# A minibinder against a YggU-like protein from Plenodomus

The binder covered a surface of the Plenodomus YggU-like protein made of an N-terminal tail, the face of several strands, and an adjoining loop. The tail offered backbone and hydrophobic side chains, while the strands and loop carried several arginines. No binder described here was made or tested; all structures and binding effects are computed predictions.

Target sequence: MSFTAKLTPAIRSVRGSWHLHCHVKPGVDSSRNGISAVTEDAVKVCVAAQAKGGEANDAVLHVIRCALKARRDDVTIVRGLQSRVKIVAVSSLELGDIPTNSGVQRVKRSLLSASCTY

Starting binder, 91 residues: QEITFTPEEMAKVRRFLGLLRDHFERAEAAGVTFIEALREFDRNMPAEFLVSERLEEPIEVILTMVEEEARKLGSEDGYPGPMEEIERLLQ

This is the structural model for those sequences.
């Protein structure tokens, strides 16, 4: 059986929020902590935290929250708690009132701006 | 891109889909929405589906496809929803 992967967009508009398809690399040197790339199908995130005890999850949320200037309660992991592929939902008033196409581009620009130190 | 599974990987994907289908059947019977059911399924994901890098992304792609069908179902009468998508993938 071959499985043709429909590329899931890195940023999807989902009722009242945006979903980020994050690919997480844990255990990196602290100087590499942050968003390393935003591609068509992934927000690539490096975190110094190890992949254990929820530490990587908290680190990913921190990185995304800082990049989007979002409040703690506005960013959650909705899937992939035990996986390196995580779906992060962002629900912010600054993002939620924007038309879908503009909102996706604004989110993408904010993430790219945070990753420009690569 | 196209992913070609080994027979062993395909068996794991089919087992994953079977577990997901059974979970959705129980959730529907209990009056739990498919979106809530997906979150519960993710929290209790058997480790066998997480030990292979080759499976992590295809599994998340499947879950996203099923989530999209679940969200469509919420607004339309007679729409078969995520269960039909799971059955299609099992073929």
């Amino acid at each position: 059986m071959s499985f043709t992967a429909k590329l899931t967009p890195a940023i999807r508009s989902v009722r009242g929020s945006w979903h980020l398809h994050c690919h997480v690399k844990p255990g990196v040197d602290s100087s590499r902590n942050g968003i390393s790339a935003v591609t068509e199908d992934a927000v690539k995130v490096c975190v110094a935290a190890q992949a254990k005890g929820g530490e990587a999850n908290d680190a990913v949320l921190h990185v995304i929250r800082c990049a989007l200037k979002a409040r703690r309660d506005d960013v959650t992991i909705v899937r992939g708690l035990q996986s390196r592929v995580k779906i992060v939902a962002v629900s912010s008033l600054e993002l939620g009132d924007i038309p879908t196409n503009s909102g996706v581009q604004r989110v993408k620009r904010s993430l790219l701006s945070a990753s420009c130190t690569y | 891109q196209e992913i070609t599974f080994t027979p062993e990987e395909m068996a794991k994907v089919r087992r994953f889909l079977g577990l997901l289908r059974d979970h959705f059947e129980r959730a529907e019977a209990a009056g739990v929405t498919f979106i809530e059911a997906l979150r519960e399924f993710d929290r209790n994901m058997p480790a066998e589906f997480l030990v292979s890098e080759r499976l992590e992304e295809p599994i998340e792609v499947i879950l996203t496809m099923v989530e999209e069908e679940a969200r469509k179902l919420g607004s339309e009468d007679g729409y078969p929803g995520p269960m039909e998508e799971i059955e299609r993938l099992l073929q």

The binder's N-terminal loop lay along the target's tail, helix 2 met the loop, and helix 3 crossed the strands. Each design made one swap in the best binder so far, called the working design.

## The N-terminal loop and helices 3 and 4

The first swap, Phe5Tyr, changed a binder residue that packed against the target's Phe3. With it, the binder likely ranked below the starting design. The complex could not be modelled with confidence, so the new contacts were unknown. An added hydroxyl may be unwelcome between hydrophobic rings.

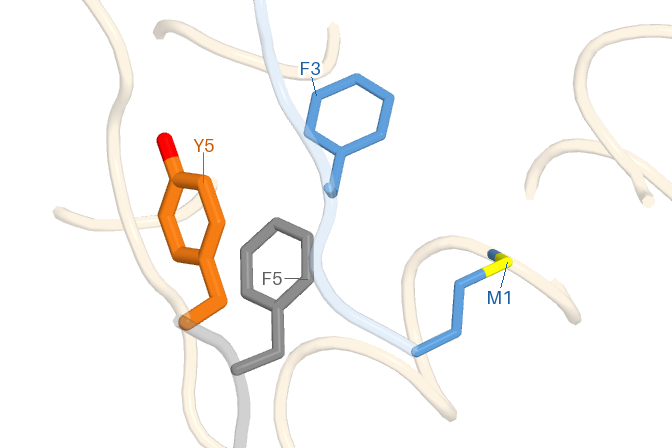
Phe5Tyr beside target Met1 and Phe3, with the old side chain gray, the new one orange and target residues blue. In every panel, a dashed line is a polar contact in that particular model; the text goes by what most predictions agree on, which may be fewer bonds.

Glu68Asp shortened an acid on helix 3 that formed a salt bridge with the target's Arg12. Predicted binding after the swap was much stronger, and this became the working design. Aspartate kept the bridge, while the binder's N-terminus shifted along the tail: Gln1 now paired its backbone with target Leu7 instead of Ala5, and binder Ile3 packed against that leucine. The shorter acid may have allowed a better fit, though the link to that distant shift was unclear.

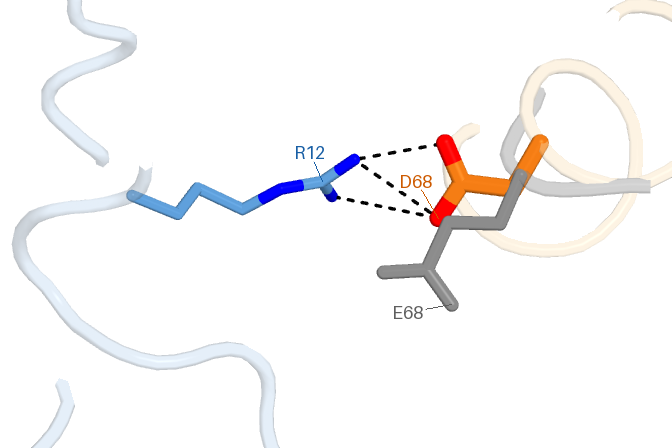
Glu68Asp with the target's Arg12.

Glu84Arg reversed a charge on helix 4, where the binder's glutamate had no lasting contact with the target. The variant showed better predicted binding and was carried forward. The arginine made no lasting contact either, so the interface did not explain the gain.

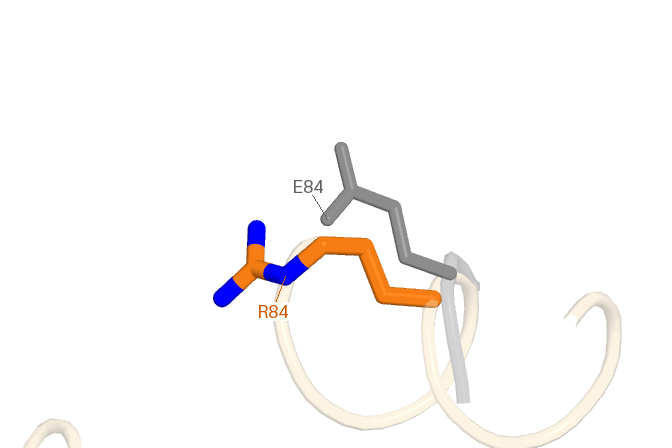
Glu84Arg on the binder, with no target residue close enough to draw.

Leu73Glu replaced a helix 3 residue that also stood clear of the target. Introducing it left the predicted affinity about unchanged, and it was not kept. The glutamate found no partner. Binder Glu57 no longer sat near the like-charged target Asp41, to no evident benefit.

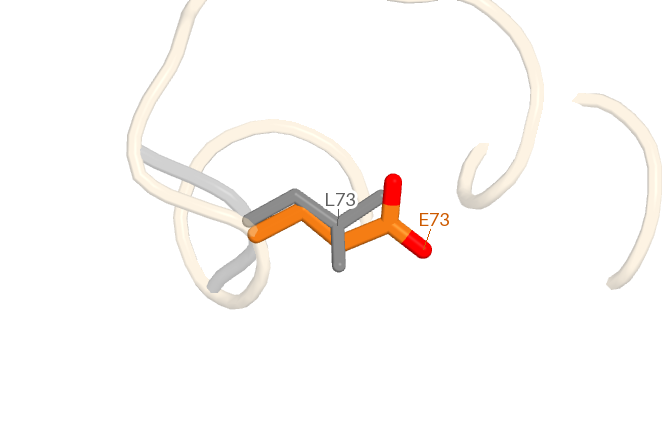
Leu73Glu on the binder, with no target residue close enough to draw.

## The middle of helix 3

Val61Ile enlarged a binder side chain that only grazed the target's tail from Ala5 to Thr8. Carrying it, the binder was probably no different from the working design, so valine stayed. Isoleucine merely brushed Ala5, Lys6 and Thr8, suggesting that its extra carbon found no pocket to fill.

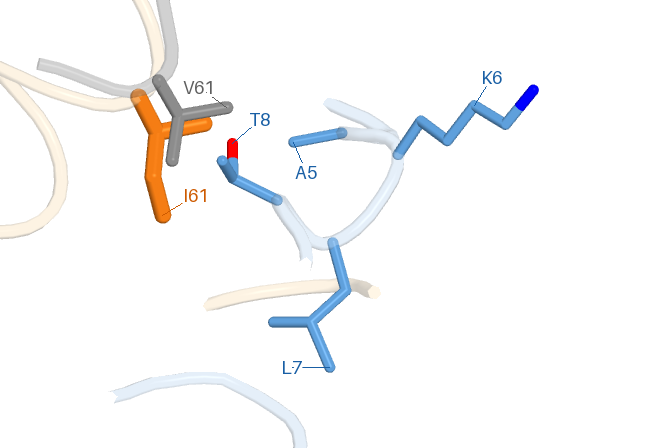
Val61Ile beside target Ala5, Lys6, Leu7 and Thr8.

Thr64Trp put a large ring where the binder's threonine hydrogen-bonded to the target's Arg79. Predicted binding fell far below that of the working design, and no reliable arrangement of the complex emerged. Tryptophan lacks the hydroxyl and was probably too bulky for a position so close to the strands.

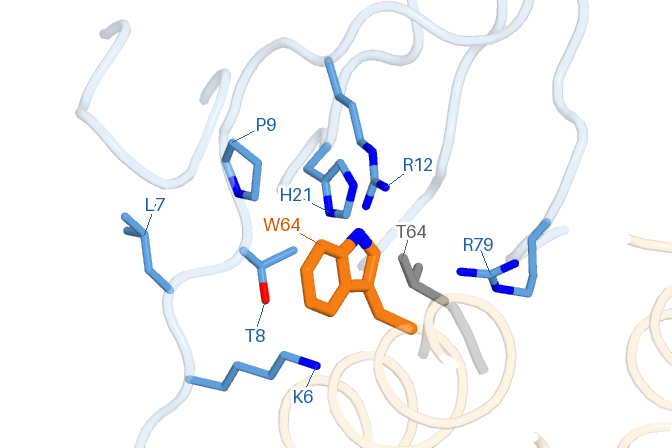
Thr64Trp among target residues including Thr8, Arg12, His21 and Arg79.

Glu57Asp shortened a binder acid that packed against target Leu7 and His23 and lay near Asp41. With this swap, the binder likely ranked far below the working design. Aspartate had no steady contact with the target. Binder Leu50 also left target Ser83, and binder Glu56 lost its hydrogen bond to the backbone of target Arg84. Since the charge was the same, lost reach was the likely cause.

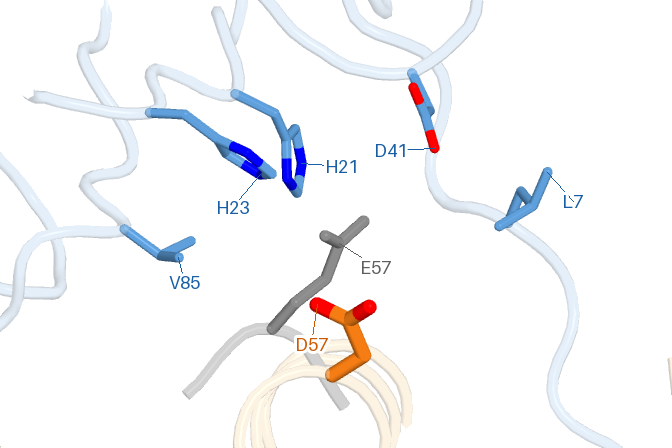
Glu57Asp near target Leu7, His21, His23, Asp41 and Val85.

Leu63Arg replaced a binder leucine that rested against the target's Arg79. Binding after the swap was predicted to be much weaker. The modelled complex was too uncertain to read contacts from, but a positive charge beside Arg79 would plausibly repel it and compete for the binder acids around it.

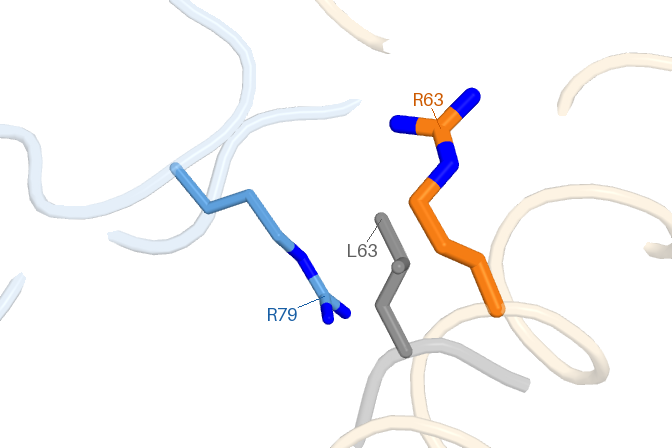
Leu63Arg beside the target's Arg79.

## Helices 1 and 3

Met10Tyr changed a helix 1 residue that packed against the target's Ser2 and Phe3. The variant showed essentially unchanged predicted binding and was set aside. Tyrosine packed against target Met1 instead, apparently trading one contact with the tip of the tail for a comparable one.

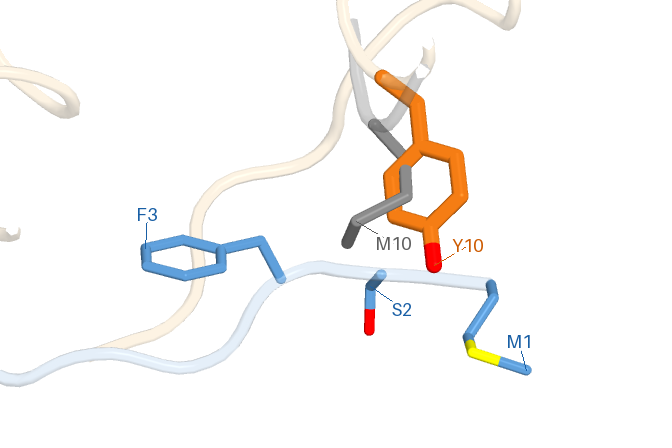
Met10Tyr beside target Met1, Ser2 and Phe3.

Thr64Ser removed a methyl group from the binder threonine that hydrogen-bonded to target Arg79. Introducing it decreased the predicted affinity, so threonine stayed. Serine kept the bond, and binder Glu53 even gained a salt bridge with target Arg84. The hydroxyl alone thus seemed insufficient. Taken with the tryptophan result, this suggested a snug site suited to threonine's small, branched shape.

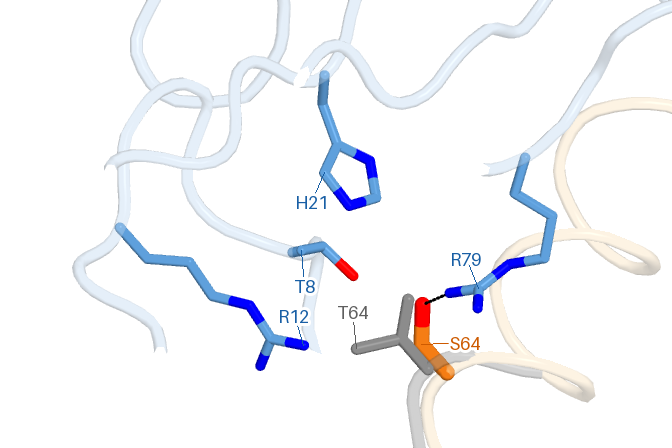
Thr64Ser among target Thr8, Arg12, His21 and Arg79.

Pro58Lys replaced a helix 3 proline that made no steady contact with the target. Carrying it, the binder was probably stronger, and it became the working design. Lysine did not engage the target either. Elsewhere, binder Glu2 gained packing against target Lys6, and binder Glu56 lost a hydrogen bond to target Ser83. Removing a proline may have let the helix settle, but the contacts gave no clear explanation.

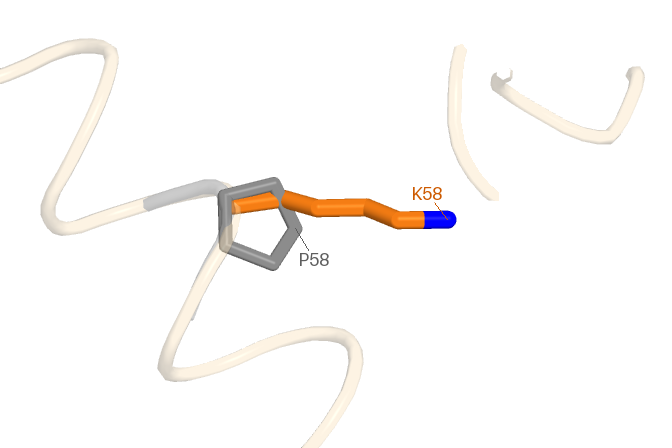
Pro58Lys on the binder, with no target residue close enough to draw.

## The N-terminus and the acids of helices 2 and 3

Gln1Ser changed the binder's first residue, whose backbone hydrogen-bonded to that of target Leu7. Predicted binding stayed level with the working design, and the swap was dropped. Serine kept that bond and added one to target Asp41, while binder Phe5 paired its backbone with target Phe3. Helix 1 lost its packing against target Met1, however, and the gains and losses may have cancelled.

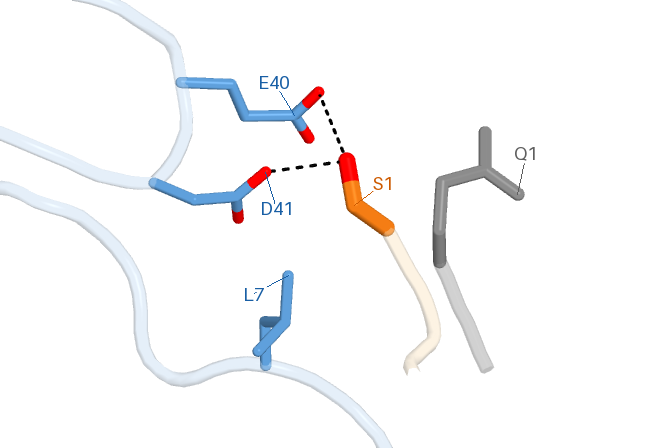
Gln1Ser near target Leu7, Glu40 and Asp41.

Asp42Glu lengthened a helix 2 acid that packed against target Arg79 and hydrogen-bonded to the backbone of Gly80 and Leu81. With it, the binder likely ranked far below the working design. Glutamate still reached Arg79 and Gly80 but lost Leu81, and binder Glu57 lost a hydrogen bond to target His23. Backbone groups cannot move as freely as side chains, so this loop probably required aspartate's exact length.

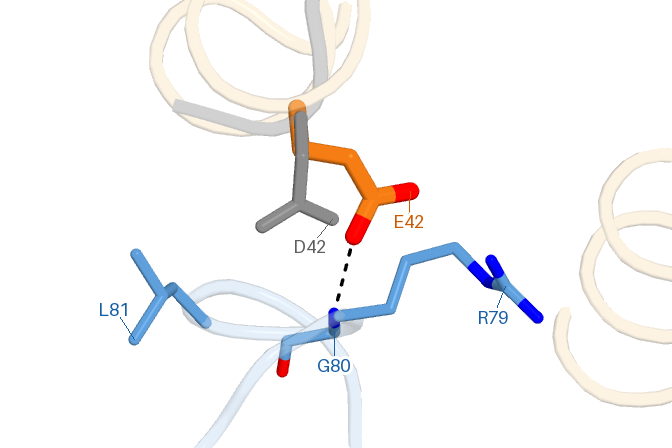
Asp42Glu against target Arg79, Gly80 and Leu81.

Glu57Tyr replaced the binder glutamate that packed against target Leu7 and His23, hydrogen-bonded to His23 and lay near Asp41. Predicted binding after the swap was about the same, so glutamate stayed. Tyrosine gave up Leu7 and the bond to His23, but still packed against the histidine and turned the like-charge encounter with Asp41 into a hydrogen bond. Together with the aspartate result, this suggested that reach mattered more than charge here.

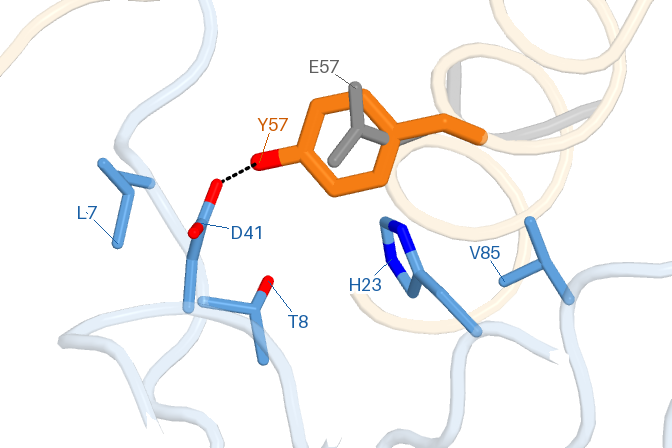
Glu57Tyr near target Leu7, Thr8, His23, Asp41 and Val85.

Glu2Met removed the charge from a binder residue lying against target Thr4 and Lys6. The variant showed no real change in predicted binding and was not kept. Methionine held both contacts and added target Ala5. As with Gln1Ser, binder Phe5 gained a backbone bond to target Phe3 while helix 1 let go of Met1, perhaps an even exchange.

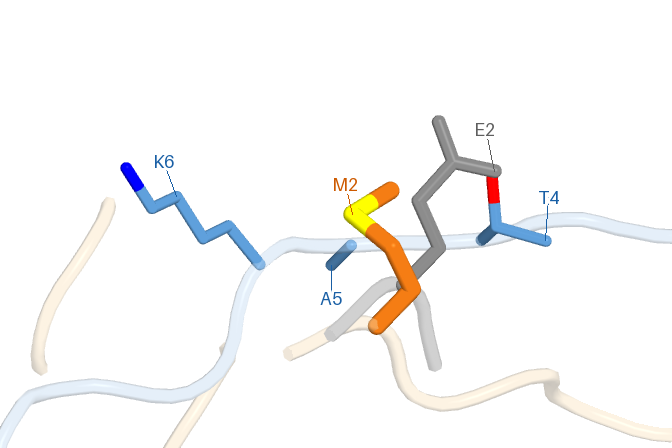
Glu2Met along target Thr4, Ala5 and Lys6.

Glu2Phe put an aromatic ring in place of the same glutamate, against target Thr4 and Lys6. Introducing it left the predicted affinity about where it was, and the working design stood. Phenylalanine packed against the same residues, and the exchange at the tip of the tail recurred. Acidic, aliphatic and aromatic side chains all served, probably because the pairing here relied mainly on backbone.

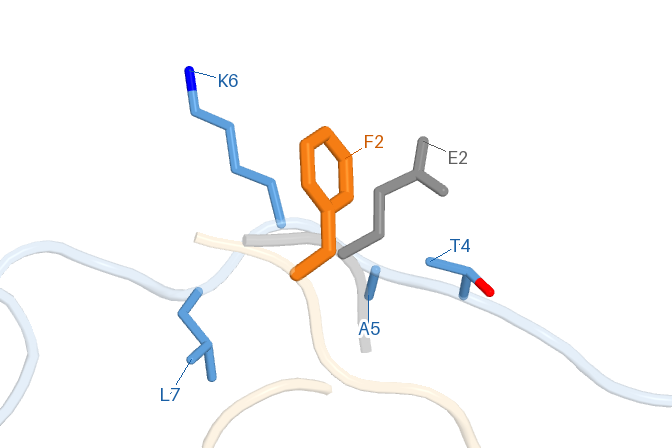
Glu2Phe along target Thr4, Ala5, Lys6 and Leu7.

## The whole interface

The best design carried Glu68Asp, Glu84Arg and Pro58Lys. It was predicted to bind far better than the starting binder, and its interface was modelled with confidence.

Final binder: QEITFTPEEMAKVRRFLGLLRDHFERAEAAGVTFIEALREFDRNMPAEFLVSERLEEKIEVILTMVEDEARKLGSEDGYPGPMREIERLLQ

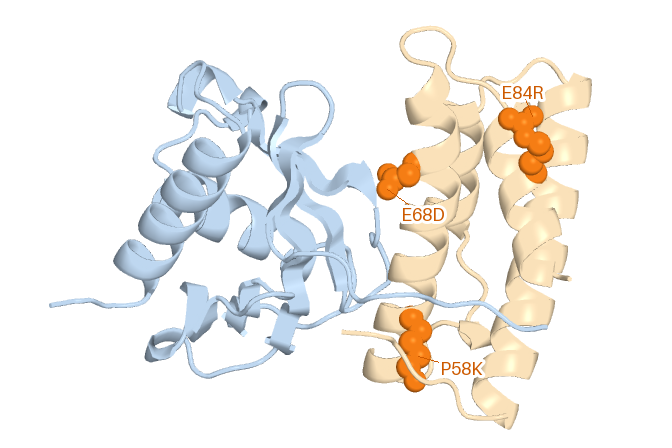
The final complex, with the target pale blue, the binder pale orange and the side chains that differ from the start as orange spheres.

The predictions favored a binder that surrounds the target's Arg79. Binder Glu60 and Glu67 supplied salt bridges, Leu63 packed against it, Thr64 offered a hydroxyl on a small branched side chain, and Asp42 also held the neighboring loop backbone. Nearby, binder Glu56 paired with target Arg84, and Asp77 with target Arg15. Position 68 did best with the shorter acid facing target Arg12, whereas position 57 needed a side chain long enough to reach target His23, either glutamate or tyrosine.

Along the target's tail, the predictions favored backbone pairing from the binder's N-terminus and hydrophobic cover for target Phe3 and Leu7, from binder Ile3, Phe5, Met10, Val61, Ile62 and Leu89. Binder positions 1, 2, 10, 61 and 73 tolerated the swaps tried. Lysine at 58 and arginine at 84 were favored despite making no steady contact.

The changes to avoid, by these predictions, were a positive charge at binder position 63, a bulky ring or a lost methyl at 64, a longer acid at 42, a shorter one at 57, and a hydroxyl on the ring at 5.